The starting design was a 119-residue nanobody modelled against a Bacteroidota transcription-repair coupling factor, possibly a single domain of it. All structures and binding outcomes here came from computation, not measurement.

Target: MISAGFVHTVYFWLKEGTTEADKAEFEKGLAGLGEIDTVQTIFFGPPAQTPRDVVDNSYGYGLTLLFKNRADQDSYQVNPDHDKFIEAHSHLWERVQVYDYLVK

Starting design: QVQLQESGGGLVQSGGSLRLSCAASRNILSFYVMGWYRQAPGNQRELVASISGRGYTYYVDSVKGRFTISRDIAENTVYLQMNSLNPEDTAVYYCKGQEQVDNRFYDYWGKGTQVTVSS

Predicted structure:
Amino acid sequence: MISAGFVHTVYFWLKEGTTEADKAEFEKGLAGLGEIDTVQTIFFGPPAQTPRDVVDNSYGYGLTLLFKNRADQDSYQVNPDHDKFIEAHSHLWERVQVYDYLVK
Amino acid sequence: QVQLQESGGGLVQSGGSLRLSCAASRNILSFYVMGWYRQAPGNQRELVASISGRGYTYYVDSVKGRFTISRDIAENTVYLQMNSLNPEDTAVYYCKGQEQVDNRFYDYWGKGTQVTVSS
């Protein structure tokens, strides 16, 4: 039985001039975050581009990570592989927005 | 006002070593990530190595095992030790500090220092 209690959702805005090669490496990095031991499930991808006014389509990539609880998210945040992801790819970021929420 | 100043570049023969320094005008721990980039004529500026506020390091494949990024927090200085240099390492090397303010990231660049590796 899967029991995810904590959802970590991140939106990345990438700098103007980011190449397709840079994006390909960033996508590999995002996938690699799913290998961190406390991550139960990972989703990532570009905006779906749905047209309603309430939809923010301005980001470049969304990332959703599912964790058992807050403690597992805290452990992920200090995992060395998380730091390696930041160091490898943060040069692409213009803006990053995070939403954390609890599963009811 | 953020200022970054590189030094230590120069002409060196293949197989030689150089140590680059980047002096910052403020506490280097205030940066989210600091790093070294290089740009050869006709190419885009590319990441070489970086170091986070917590001290974790990253290197691109072409320099792993040859280059070491380090820092001296008390002196507000970041270093790049470059060993086993080859002509393909010839470039202008730039220091960069990446600052995070709220949810936005800002880059500060040094003026660059030339590294030339002769064969």

Numbering runs sequentially along each chain, not by an antibody scheme. The binder's CDR2 lay along a helical stretch of the target, with S50, S52, T57 and Y58 hydrogen-bonded to target E87. CDR3 paired its backbone with the target strand at E94 and V96. Between these regions, binder Y32, Y37 and Q98 met the target around S90 and H91. Each new design was compared with the parent, the best design up to that point.

Design 1 combined F105I and D107E in CDR3, which, according to the prediction, made the binder far worse at holding the target. F105 had rested against target W93, E94, R95 and V96 and bonded backbone to backbone with E94, while D107 formed a salt bridge with target K15. The variant could not be placed reliably, so neither the lost ring nor the longer acid could be singled out.

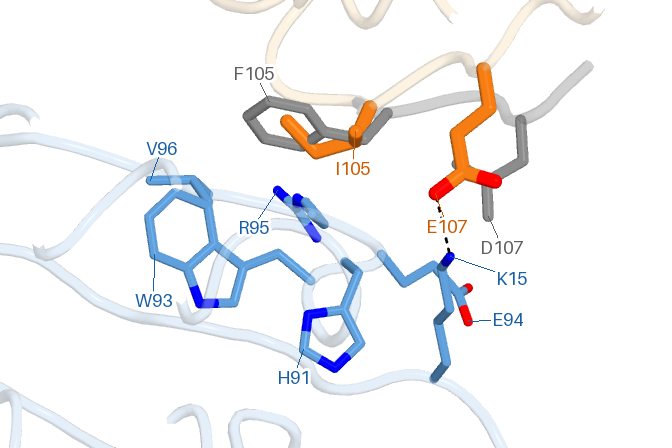
F105I and D107E near target K15 and W93 to V96, with old side chains gray, new ones orange and target residues blue. Only one of the repeated predictions is pictured each time, with dashes for its possible hydrogen bonds; the text follows the consensus of the predictions, so the two can differ.

With S52K and R54Q in design 2, predicted affinity fell sharply. In CDR2, S52 had sat against target E87, and R54 had formed a salt bridge with target D83, touched V78 and bonded to the Q77 backbone. Crowding at 52 or the lost charge at 54 could have been responsible, but no dependable complex emerged.

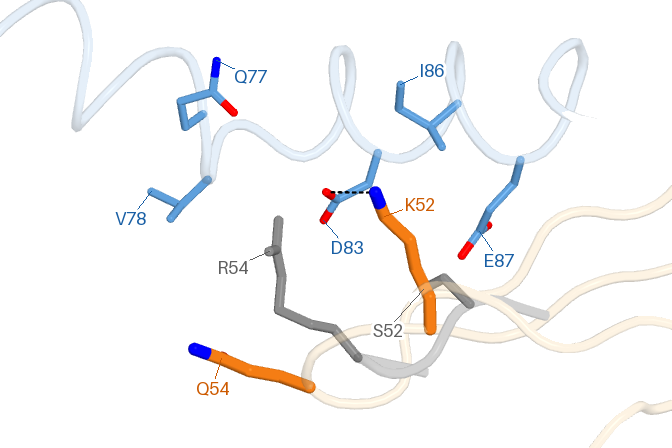
S52K and R54Q with target Q77, V78, D83, I86 and E87.

Carrying S50G and R104Q, design 3 was severely impaired in modelled binding, and its placement was uncertain. Glycine removed the hydroxyl that had bonded to the backbone of target E87. Glutamine removed a positive charge lying against target R95, which might have eased repulsion, but the pair did not separate these effects.

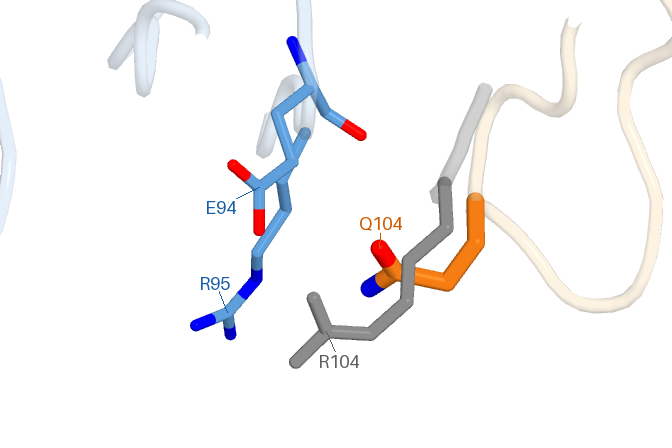
R104Q laid onto the parent's pose, beside target E94 and R95.

Design 4 carried R104L alone and was predicted to hold the target about as well as the parent. Leucine lay against target R95 as arginine had, without the like charge, and was not kept. Arginine thus seemed dispensable here, which cast suspicion on S50G in design 3, although glutamine was never tested alone.

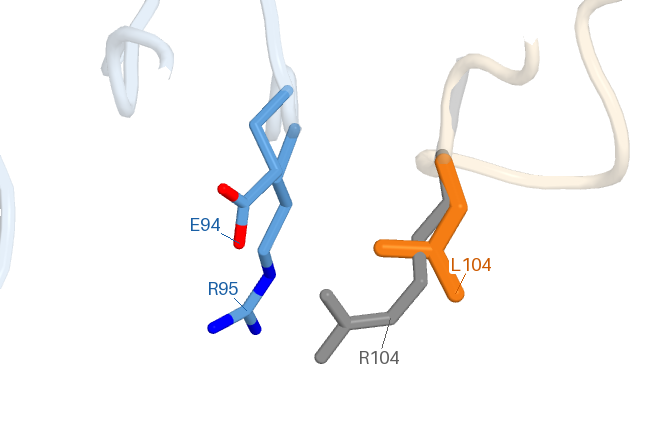
R104L beside target E94 and R95.

With R54E in design 5, computed affinity dropped, and the binder had no clear position on the target. An acid replaced the salt-bridge partner of target D83. Glutamate also could not donate arginine's hydrogen bond to the target backbone.

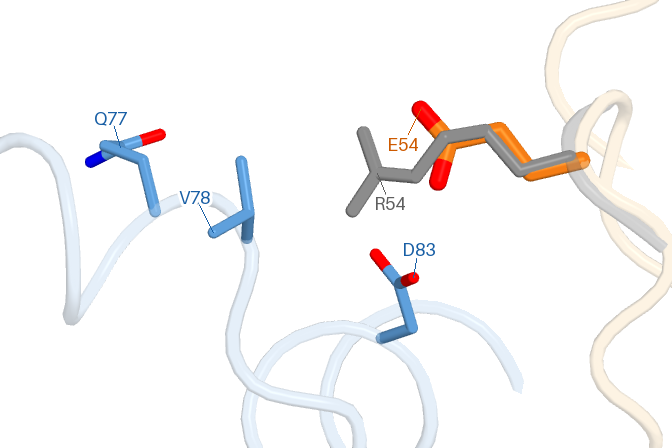
R54E with target Q77, V78 and D83.

Design 6, carrying S52R, was heavily impaired in predicted binding and gave no trustworthy complex. Arginine might seem to suit the acidic target E87, but serine had bonded to that residue at close range. The long side chain probably did not fit the same arrangement.

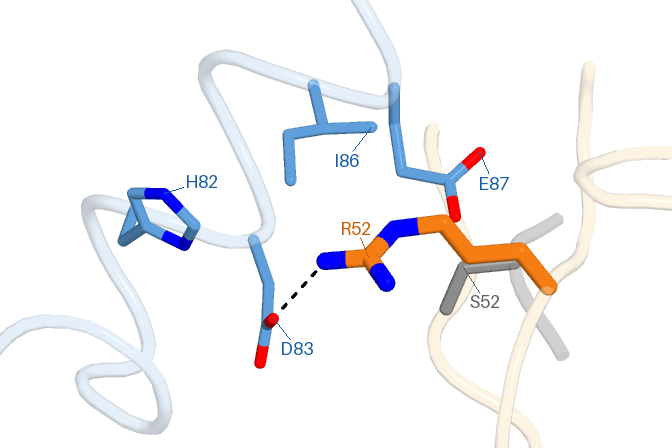
S52R among target H82, D83, I86 and E87.

In design 7, F105W made the binder much worse at holding the target in the model, leaving its position unresolved. Aromatic character alone was evidently insufficient. The larger ring may not have fitted along target W93 to V96 while preserving the backbone bond to E94.

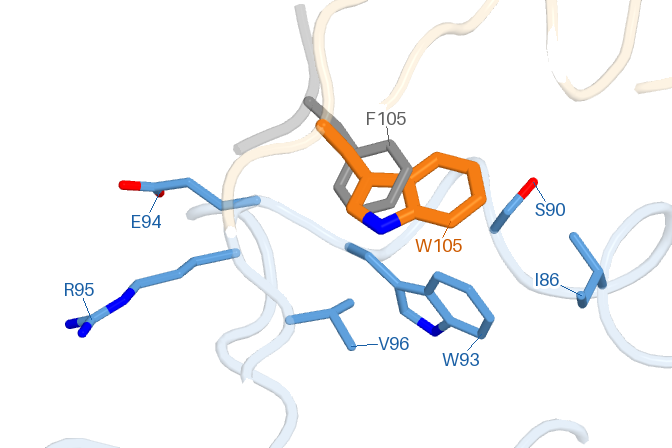
F105W with target I86, S90 and W93 to V96.

With R54F in design 8, expected affinity fell steeply, again without a reliable complex. Phenylalanine could in principle cover target V78, but offered neither a charge for D83 nor a hydrogen-bond donor. Together with R54E, this suggested that arginine's polar tip mattered.

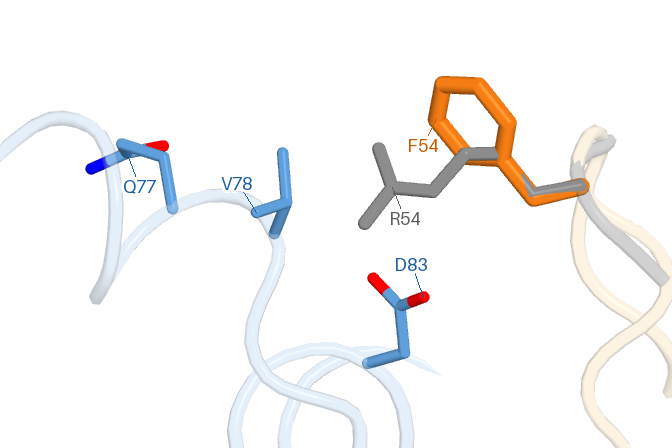
R54F laid onto the parent's pose, near target Q77, V78 and D83.

Carrying Q100L in CDR3, design 9 was improved in predicted binding and became the parent. Q100 had made no lasting target contact, whereas leucine just grazed target V96. Elsewhere, binder T57 lost its backbone bond to target E87, and binder N103 stopped leaning on target R95. A little added hydrophobic contact may have helped, but the contacts did not fully explain the gain.

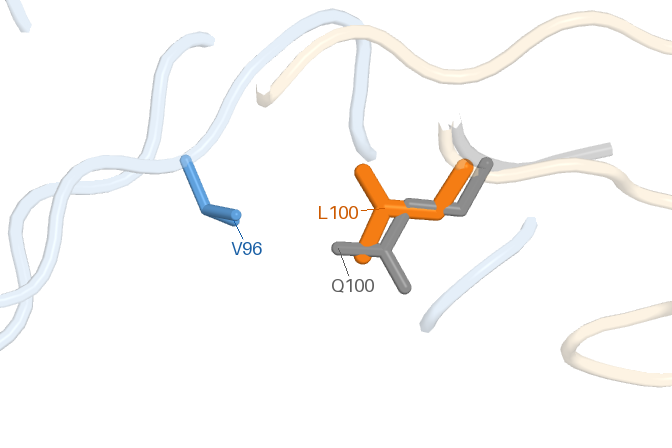
Q100L beside target V96.

Design 10 added F105K, which was predicted to make the binder far worse at holding the target. No convincing placement was found. Lysine replaced the flat ring along target W93 to V96 with a flexible, charged chain near target R95, and probably lost the close fit.

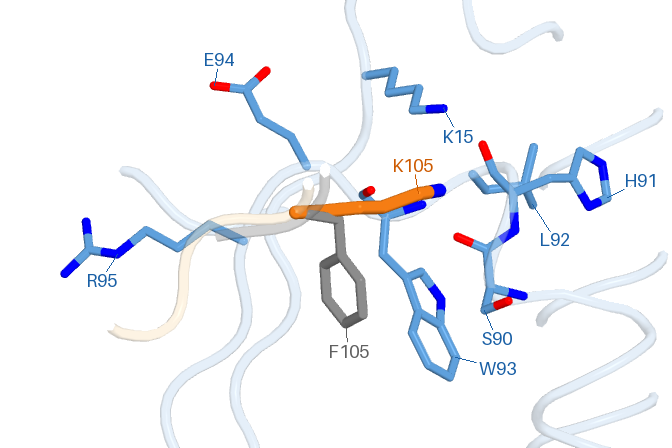
F105K laid onto the parent's pose, with target K15 and S90 to R95.

With S52R, retried on the new parent in design 11, modelled affinity again fell sharply. This time the contacts could be read. Serine had hydrogen-bonded to target D83 and E87. Arginine formed a salt bridge with D83, pressed against I86 and E87, and kept only the backbone bond to E87. The new salt bridge apparently did not compensate for bulk in this spot.

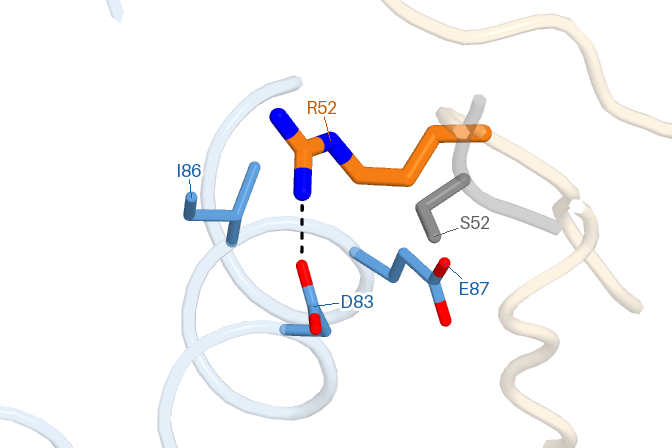
S52R with target D83, I86 and E87.

Carrying Y56M and K96R, design 12 was essentially unchanged in computed binding, and the parent stayed. Methionine covered target P80 and D83 as tyrosine had. Binder K96 had been close to the like-charged target K15, whereas arginine rested against target H91. Binder S52 also lost its hydrogen bonds to target E87, so gains and losses may have cancelled.

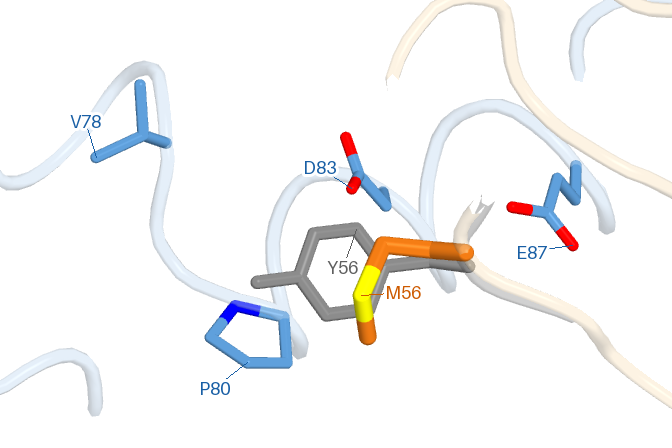
Y56M with target V78, P80, D83 and E87.

In design 13, D107N left the binder much worse at holding the target, according to the prediction, with no settled placement. Asparagine is nearly the same size as aspartate but neutral, which pointed to the salt bridge with target K15 as important.

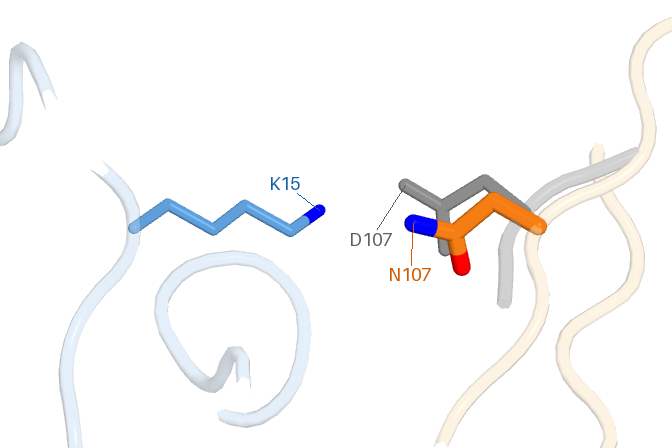
D107N laid onto the parent's pose, beside target K15.

With Y58G and F105V in design 14, predicted affinity fell a long way, and the complex was uncertain. One ring was stripped from target E87 and A88, and the other from W93 to V96. The other mutations of F105 suggested that valine could suffice to explain this, leaving the share of Y58G unknown.

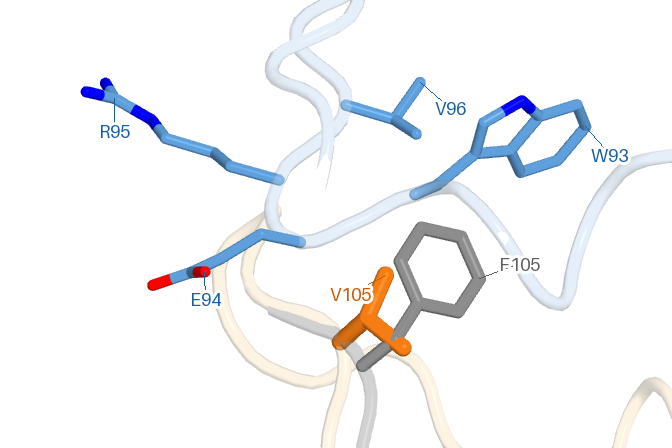
F105V along target W93, E94, R95 and V96.

Carrying N103S in CDR3, design 15 was impaired in modelled binding. Asparagine had paired its backbone with target V96, rested against it and hydrogen-bonded to target Q97. Serine kept the pairing and added a bond to the V96 backbone, but lost the other contacts. The shorter side chain seemed to lack the reach.

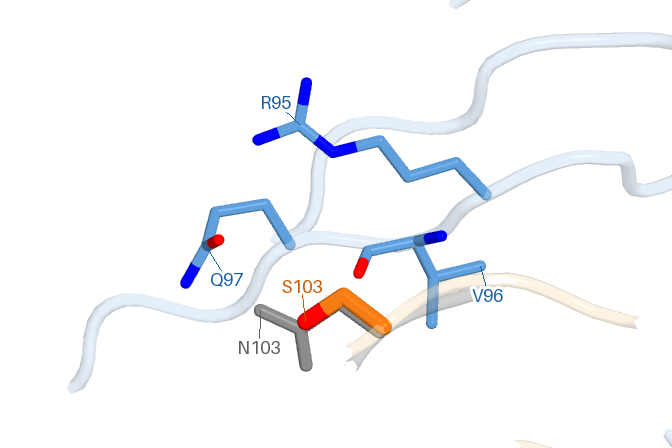
N103S with target R95, V96 and Q97.

Design 16 combined S30D and S52G, which were predicted to make the binder far better at holding the target, and it became the parent. Position 30, in CDR1, had no persistent target contact before or after. G52 gave up serine's side-chain bonds to target D83 and E87 but kept the backbone bond to E87. Binder T57 regained its own backbone bond to E87, and framework L47 came against target H91. Glycine may have let CDR2 settle more snugly, consistent with the results for large residues at 52, but neither mutation was tested alone.

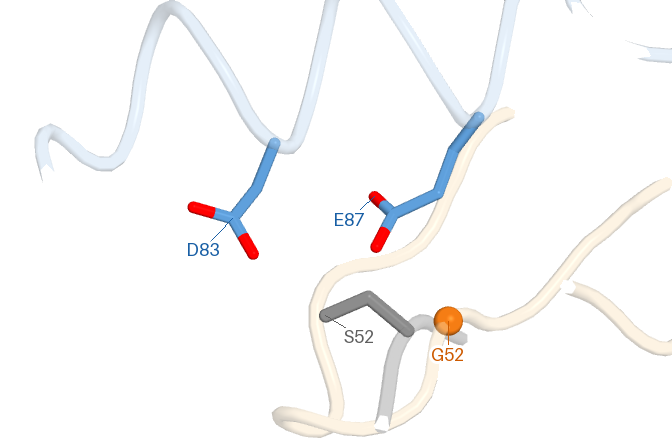
S52G beside target D83 and E87.

With Y32H and Y58V in design 17, computed affinity dropped steeply, and no reliable complex was obtained. Y32, in CDR1, had covered target I86, S90 and W93, while Y58 had covered target E87 and A88. Both replacements were smaller, and either could have loosened the fit.

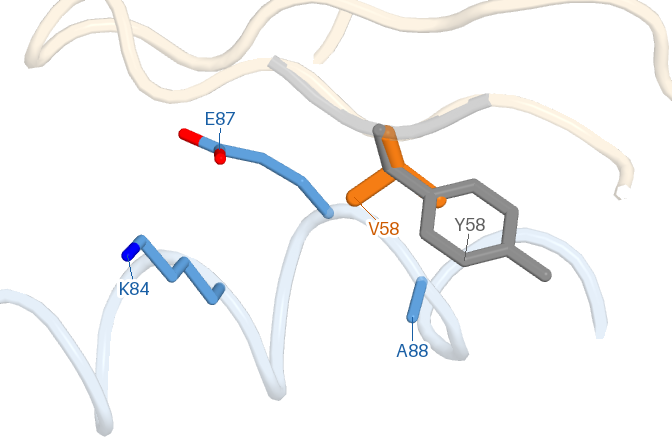
Y58V laid onto the parent's pose, with target K84, E87 and A88.

Carrying Y56R and Y58V, design 18 was severely impaired in predicted binding and could not be positioned with confidence. Both CDR2 tyrosines were removed from the target helix, Y56 from P80 and D83, and Y58 from E87 and A88. Every design that replaced Y58 had fared badly, though always with a second mutation.

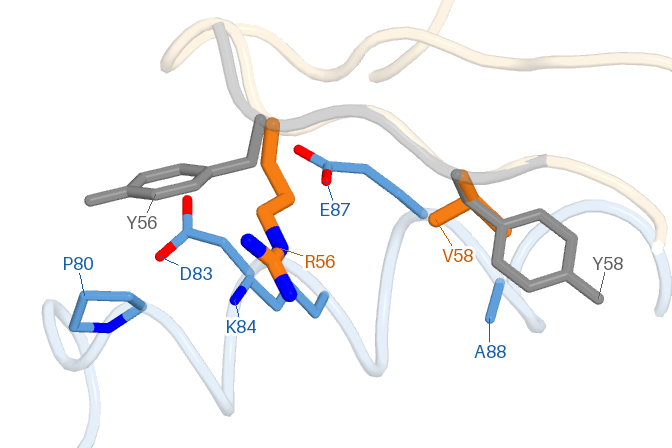
Y56R and Y58V laid onto the parent's pose, with target P80, D83, K84, E87 and A88.

In design 19, D107W made the binder far worse at holding the target in the prediction. Tryptophan lay against target K15 and W93, but the salt bridge was gone. Binder Y32 lost contact with target S90, T57 lost its bond to target E87, and R54 moved its hydrogen bond from the target's V78 backbone to that of Q77. As with D107N, losing the charge appeared costly.

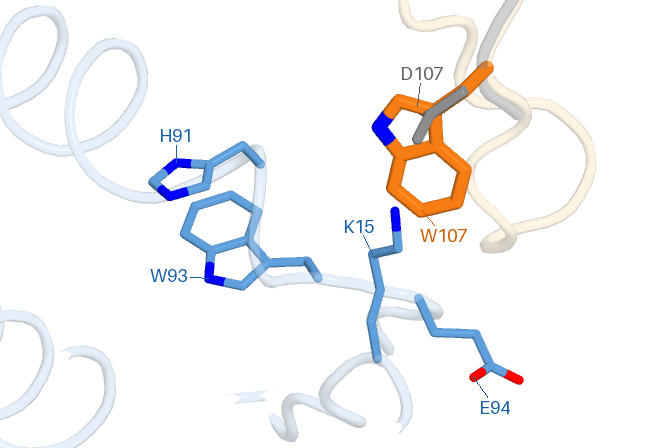
D107W with target K15, H91, W93 and E94.

Design 16 was the best overall, carrying S30D, S52G and Q100L. It had a confidently modelled interface and far better predicted binding than the start.

Final design: QVQLQESGGGLVQSGGSLRLSCAASRNILDFYVMGWYRQAPGNQRELVASIGGRGYTYYVDSVKGRFTISRDIAENTVYLQMNSLNPEDTAVYYCKGQELVDNRFYDYWGKGTQVTVSS

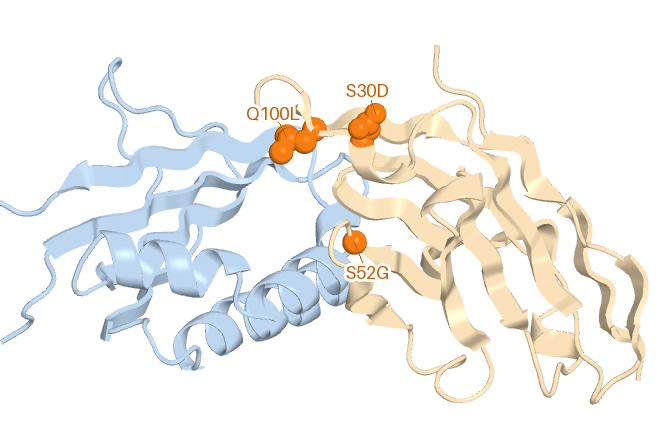
The whole final complex, with the target pale blue, the binder pale orange and side chains that differ from the start as orange spheres.

For this target, the predictions favor a binder that fits closely along the helix and pairs with the adjacent strand. On the helix, they favor R54 opposite target D83 and a very small residue at binder position 52 beside target E87, with glycine best in the company of S30D. Binder S50, Y32 and Y58 appear worth keeping, although that evidence came only from paired mutations. Along the strand, they favor F105 against target W93 to V96, N103 reaching target Q97 and leucine at 100 near target V96, with D107 paired to target K15. Binder position 104 tolerated leucine, and Y56M and K96R were tolerated together. The changes to avoid are long, basic residues at 52, loss of the charge at 54 or 107, a shorter side chain at 103, and replacement of F105, even by a larger aromatic.